# Mutating a minibinder against a lamiid protein kinase

The target, a protein serine/threonine kinase from lamiids, or possibly one domain of it: MKEIVTYFLLFLLQTSSSTDTIGPNQYLKDGDILVSSGKAFALGFFSPGKSSNRYVGIWYNKVAEQTVVWVANRDNPINGTSGVLAIDPAGNLVLSDGSHNLSVWSTNLTSMILKKSSSAQLMDSGNFALFQDQSKSVITWQSLIILLILYYPT

The starting design, a 72-residue minibinder: MTEEEKRALFEFLARIVREILGDVGDPQDASPEIKQEIYEILVEEAEKHGFDDVDEFMRLFREFLLEERRKQ

This is the structural model for those sequences.
């Protein structure tokens, strides 16, 4: 009885909410998105304008026109839809071009501060934060997009 | 907090954050340590002003910054 109610509640949570976190052994591929818990922001793959270049970015989820406020692989676009964002064994966020087996962007932190069960979460502030573990008590890297608003008028 | 008190706080915070970033240039190039320093200031100011959730405080700060941008 308890197990059935628990599965039903977990099912309802999954159908009513979007994933905001990449955990260990998880990945985000082209076509997937993260959505912050209050649905203010989304993170995923996009192409600017008519370009075929693919980037991982953060945009306002509540706006019909995609307004990107942060880009991970700004200098290293991916051609095609083979991109994968995941946490590597060292605990870094890594954006890989699967067709070339290349890392095109990474948090590039030393292994001394990154441990085992790192996770990355997109928050309603638009901050995308990498946590040392799933307790989310220690941030090891963050986008902190609020800084970009200070420096980029558009 | 009143709207005027929030405005004064966020103007102050914007100034502090710009000073900490200093000669970094592009904020994306700020080291994890600089970003953590700024984040900890935001946490401290949120707690000082009665916010239980720094994420909500940062959301309000973002809204302030966007509104200030529109005035330009």
């Amino acid at each position: 009885m308890k197990e059935i109610v628990t599965y039903f509640l977990l099912f309802l949570l999954q159908t009513s909410s979007s994933t905001d976190t990449i955990g260990p052994n998880q990945y985000l591929k082209d076509g997937d998105i993260l959505v912050s818990s209050g649905k203010a922001f989304a993170l995923g793959f996009f192409s600017p304008g008519k370009s075929s270049n693919r980037y991982v970015g953060i945009w306002y989820n509540k706006v019909a026109e995609q307004t990107v406020v942060w880009v991970a692989n700004r200098d290293n676009p991916i051609n095609g839809t083979s991109g994968v964002l995941a946490i590597d064994p060292a605990g870094n966020l890594v954006l890989s071009d699967g067709s070339h087996n290349l890392s095109v962007w990474s948090t590039n932190l030393t292994s001394m501060i990154l441990k085992k069960s790192s996770s990355a979460q997109l928050m309603d502030s638009g901050n995308f934060a990498l946590f040392q573990d799933q307790s989310k008590s220690v941030i090891t890297w963050q986008s902190l997009i609020i800084l970009l608003i200070l420096y980029y008028p558009t | 907090m009143t709207e005027e008190e929030k405005r004064a706080l966020f103007e102050f915070l914007a100034r502090i954050v710009r000073e900490i970033l200093g000669d970094v240039g592009d904020p994306q190039d700020a080291s994890p340590e600089i970003k953590q320093e700024i984040y900890e200031i935001l946490v401290e100011e949120a707690e000082k002003h009665g916010f239980d959730d720094v994420d909500e405080f940062m959301r309000l700060f973002r809204e302030f910054l966007l509104e200030e941008r529109r005035k330009q």

The site centered on a greasy target helix, I146 to Y151, flanked by loops that included D124, S125 and Y152 and strands that included W70 and Q142. The binder met it with three helices and the loop between the first two.

All structures and changes in binding described here were computed, and none was checked by experiment. Each mutant was made from, and compared with, the best design so far, called the template.

## 1. D26H+Q28V

Swapped into the template, D26H+Q28V impaired predicted binding. In the binder's loop, D26 had hydrogen-bonded to target Y152, while Q28 had rested on target W70 and bonded to the backbone of V71. The mutant could not be placed reliably, leaving its contacts unknown. Valine has no polar side chain to continue glutamine's bond, but the paired mutations could not be judged separately.

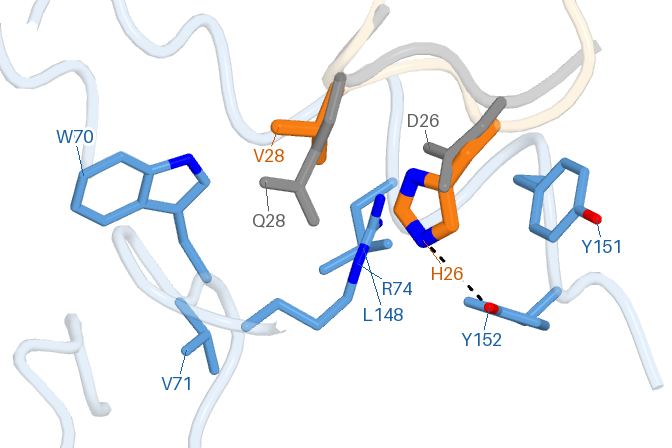
D26H+Q28V near target W70, V71 and Y152, with old side chains in gray, new ones in orange and target residues in blue. Only one of the repeated predictions is pictured each time, with dashes for its possible hydrogen bonds; the text counts only contacts that most of the models share.

## 2. R69M

Given R69M, the binder was expected to bind worse. From helix 3, R69 had lain against target I149 and P153 and hydrogen-bonded to the backbone of I149, Y152 and P153. No dependable pose emerged for the mutant. Methionine is long and flexible but cannot donate hydrogen bonds, which probably mattered beside this exposed backbone.

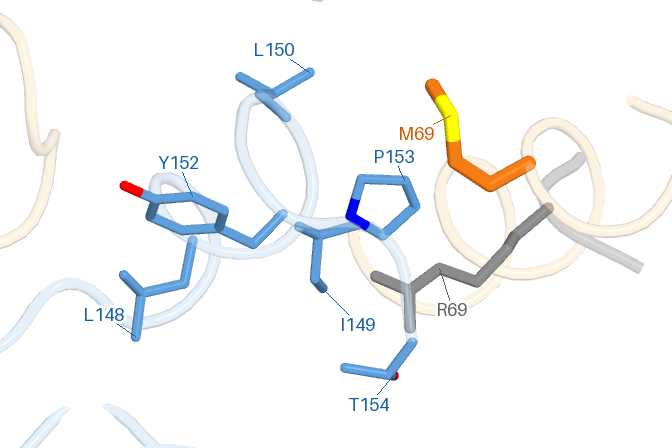
R69M beside target I149, Y152 and P153.

## 3. Y39R

For Y39R, the model indicated impaired binding. The ring of Y39, on helix 2, had covered target I139 and Q142. The mutant's placement was uncertain, but a flexible, charged arginine plausibly made a poor substitute for a broad aromatic surface.

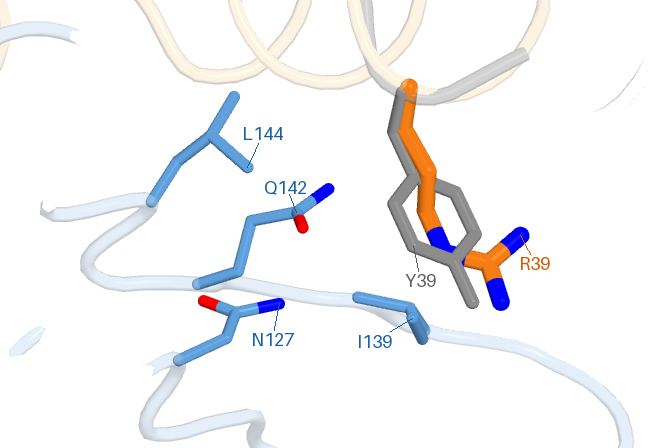
Y39R, laid onto the template's pose, near target I139, Q142 and L144.

## 4. D55Q

As far as predicted binding went, D55Q was detrimental. On helix 3, D55 had touched target M123 and S125, hydrogen-bonding to the backbone of D124 and S125 and to the serine side chain. A short carboxylate suits such a cluster of donors. Glutamine, longer and neutral, may have fitted it badly, although the pose was too doubtful to tell.

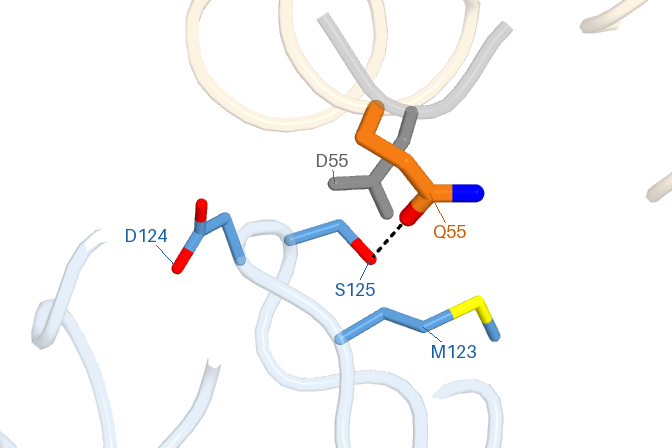
D55Q beside target M123, D124 and S125.

## 5. D55M

With D55M, computed binding moved downward, again without a trustworthy pose. Methionine might have suited target M123, but it could not replace aspartate's hydrogen bonds to D124 and S125. That both a polar and a nonpolar replacement fared worse suggested a need for aspartate's short reach, its charge, or both.

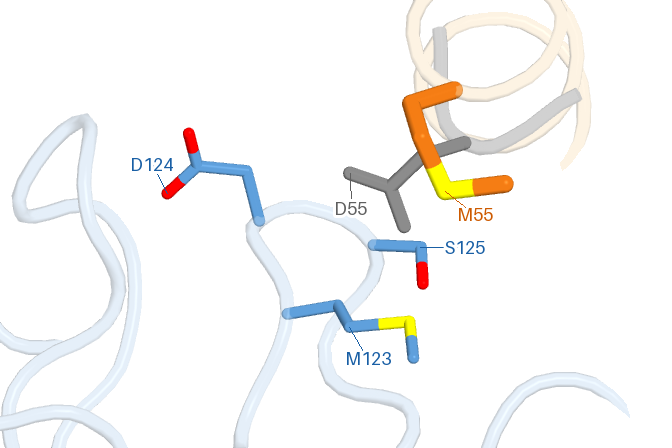
D55M, laid onto the template's pose, beside target M123, D124 and S125.

## 6. L66F

Introducing L66F left predicted binding about the same. On helix 3, L66 had leaned on target I149. Phenylalanine kept that contact and also reached target Y60, while binder D55 lost its packing against S125. There was evidently room for a ring, but no clear reward, and the template kept leucine.

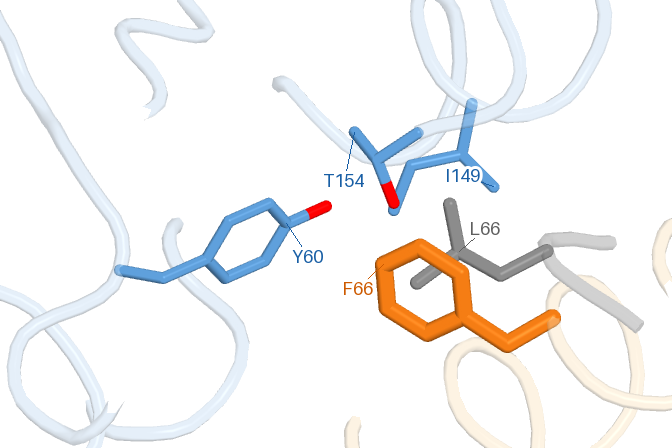
L66F near target Y60 and I149.

## 7. K35H

A binder carrying K35H was expected to bind much like the template. Histidine reproduced what lysine had done from helix 2, hydrogen-bonding to the backbone of target Q142 and touching L144. Elsewhere, binder R62 lost its bond to the S125 backbone. Either donor seemed adequate at position 35, and lysine stayed.

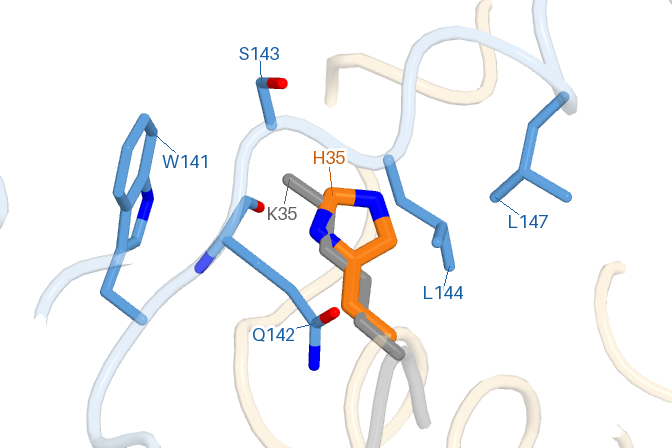
K35H near target Q142, S143 and L144.

## 8. Q28S

The prediction for Q28S was weaker binding, with no reliable placement on the target. Serine is polar but probably too short to both cover target W70 and reach the V71 backbone, as glutamine had in the binder's loop. The valine in mutant 1 was also short, though here the loss could be assigned to position 28 alone.

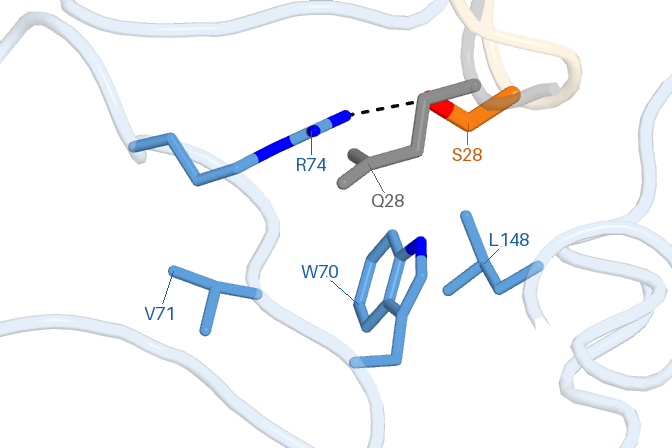
Q28S near target W70, V71 and R74.

## 9. R69W

In the model, R69W was harmful to binding, and the mutant's pose remained unresolved. Tryptophan offers ample surface, but its rigid ring carries only one donor, whereas arginine had bonded along the backbone of target I149, Y152 and P153. Together with R69M, this suggested that hydrophobic bulk could not replace those bonds.

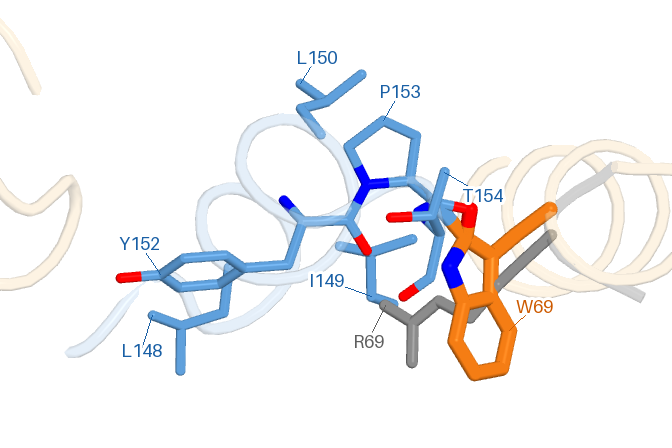
R69W beside target I149, Y152 and P153.

## 10. P32G

For P32G, predicted binding showed no clear direction. Neither proline nor glycine made lasting contact with the target from this spot on helix 2, so there was apparently little to lose locally. Binder D26 and R62 gave up their bonds to target Y152 and the S125 backbone without an evident net cost. The template was unchanged.

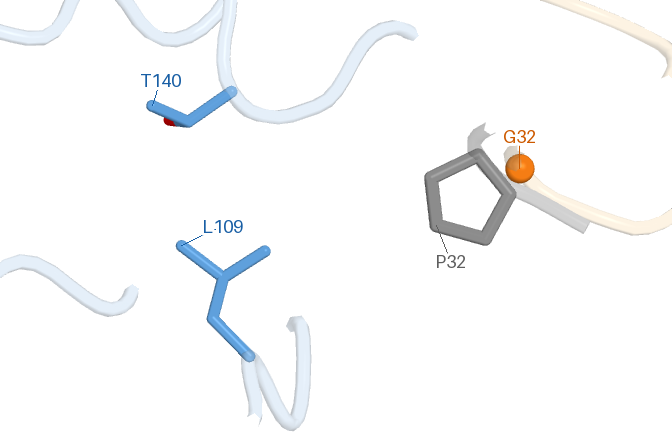
P32G with target L109 and T140.

## 11. R59V

Placed in the template, R59V boosted predicted binding. On helix 3, arginine had only grazed target D124 and S125, whereas valine settled against both. A compact side chain probably fitted this loop better than a long one that had formed no salt bridge with D124. Binder Q36 lost its bond to target Q142, but R59V was carried forward.

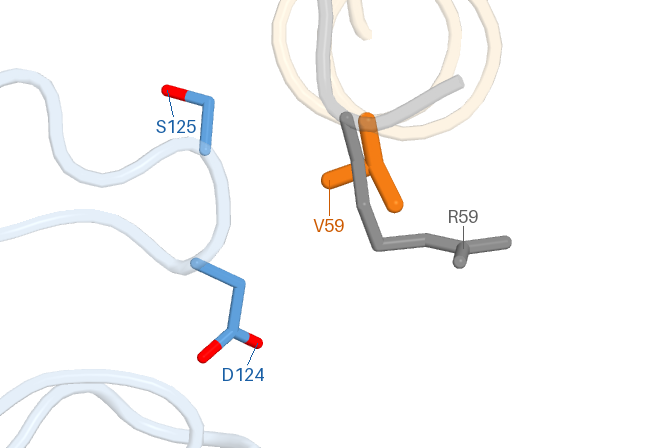
R59V beside target D124 and S125.

## 12. A14S

Given A14S, the binder was expected to bind better, and the mutation joined the template. On helix 1, alanine had scarcely reached target L150. Serine touched L150 and P153 and hydrogen-bonded to the L150 backbone. Binder F10 gained contact with I149 and L150, and V17 with L147, while L21 lost L147, P27 lost L148, and D55 lost its bond to the D124 backbone. The gain may have come from a slightly larger side chain seating helix 1 more closely.

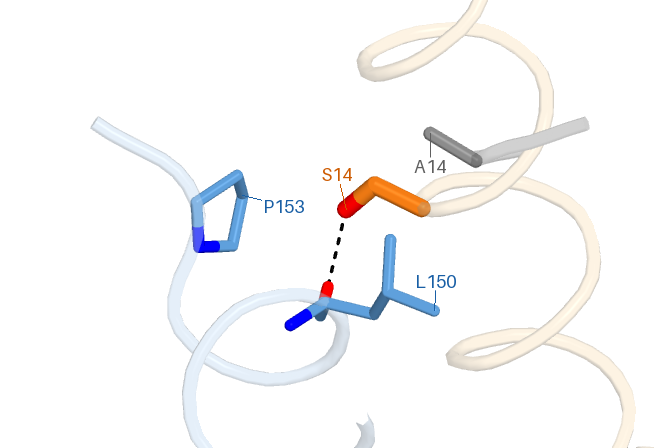
A14S beside target L150 and P153.

## 13. P32Q

The model reported improved binding for P32Q, which was kept. Proline had at most brushed target L109. Glutamine lay against target W141 and hydrogen-bonded to the Q142 backbone, while binder K35 gave up its own bond there and touched S143. Binder P27 regained L148, though R18 and R69 lost contact with P153 and T67, respectively. Unlike proline or glycine, glutamine seemed to have the length and polar tip to use this strand.

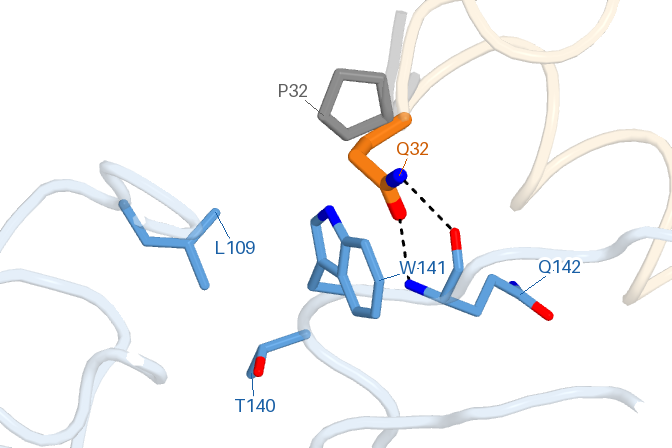
P32Q near target W141, Q142 and L109.

## 14. L21M+F61V

For predicted binding, L21M+F61V was beneficial, and both mutations entered the template. On helix 1, M21 touched target L147 and Y151, as leucine had. On helix 3, V61 kept phenylalanine's contact with target I146 and added L150, while binder V17 gained Y151. A flexible methionine and a smaller valine may have let the target helix nestle more closely, but neither was tested alone.

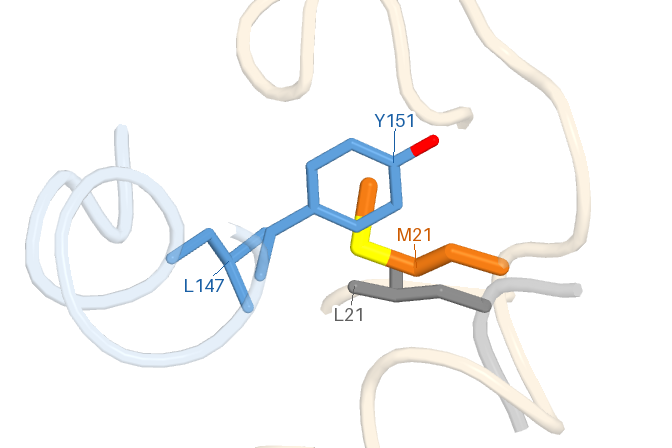
L21M, one of the two mutations, beside target L147 and Y151.

## 15. S14V

With S14V, computed binding stayed about level, and serine was retained. Valine lost the hydrogen bond to the target L150 backbone but touched both L150 and P153. Binder Q28 and D55 gained contact with R74 and S125, while R18 and Y39 lost Y151 and L144. Serine's bond thus looked dispensable: filling a little more space than alanine may have been what counted.

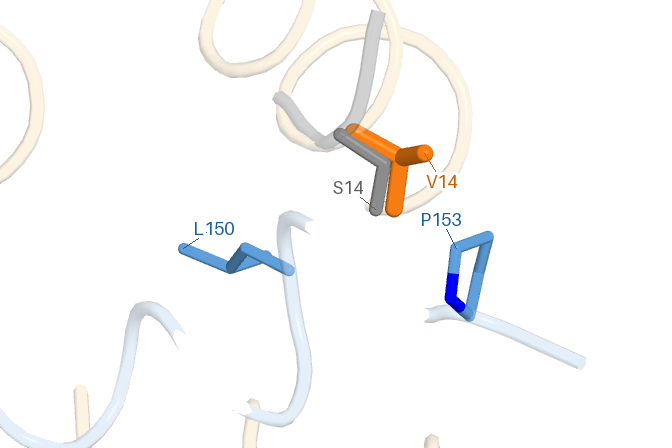
S14V beside target L150 and P153.

## 16. Q32P

Restoring proline through Q32P impaired predicted binding, so glutamine stayed. The contact with target W141 and the bond to the Q142 backbone both vanished, as did the bond from binder G25 to Y152. Binder K35 resumed bonding to Q142, and Q28 and L65 gained R74 and L150, apparently without making up the loss. The reversal supported the reading of mutant 13.

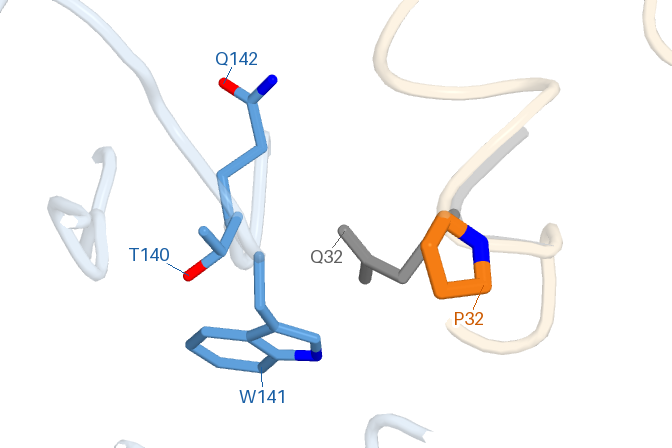
Q32P near target T140, W141 and Q142.

## 17. D23E

With D23E, the binder was expected to bind worse, and the mutation was dropped. In the binder's loop, aspartate had only skimmed target Y151, and glutamate made no persistent contact, so direct contacts explained little. The backbone bond from binder G25 to target Y152 disappeared, hinting that the longer side chain had disturbed the loop's shape.

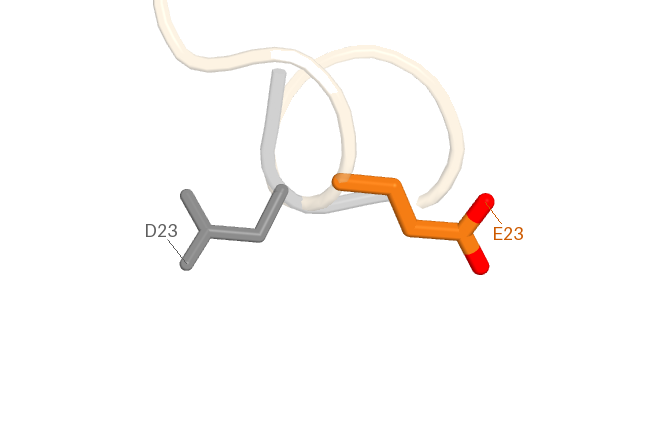
D23E, with the template laid onto the mutant's pose and no target residue close enough to draw.

## The final design

The best design was mutant 14, carrying A14S+L21M+P32Q+R59V+F61V. Its predicted binding was far better than that of the starting design, and its interface was modelled with confidence.

Its sequence: MTEEEKRALFEFLSRIVREIMGDVGDPQDASQEIKQEIYEILVEEAEKHGFDDVDEFMVLVREFLLEERRKQ

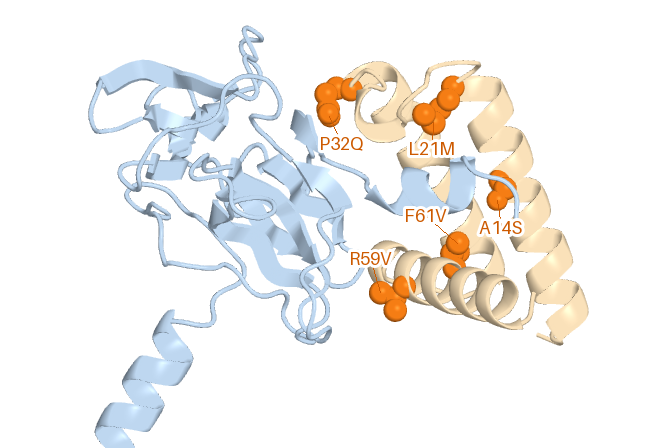
The final complex, with the target in pale blue, the binder in pale orange and the side chains that differ from the start as orange spheres.

## What this target wanted from a binder

The predictions favored a close hydrophobic fit around the target helix, supplied by binder V17, M21, P27, I38, M58, V61, L65 and L66, though most were never varied. Extra bulk was not rewarded in itself: phenylalanine at 66 was neutral, and the smaller V61 belonged to an improved pair. Compact side chains suited the margins, with serine or valine at 14 against target L150 and valine at 59 against D124 and S125.

Around that core, the predictions favored polar side chains of the right reach: aspartate at 55 for the target's D124–S125 loop, glutamine at 32 for W141 and Q142, glutamine at 28 for W70, and lysine or histidine at 35. In the final model, binder D26 and D29 also formed salt bridges with target R74, and Y39 covered I139, Q142 and L144. Arginine remained preferable to both alternatives tried at 69, although it was not among the final model's steady contacts.

The changes to avoid, according to the predictions, were hydrophobic replacements for R69, longer neutral residues at 55, a shorter side chain at 28, arginine in place of Y39 and a return to proline at 32. Even the conservative D23E was unfavorable, suggesting that a loop residue can matter while making almost no contact with the target.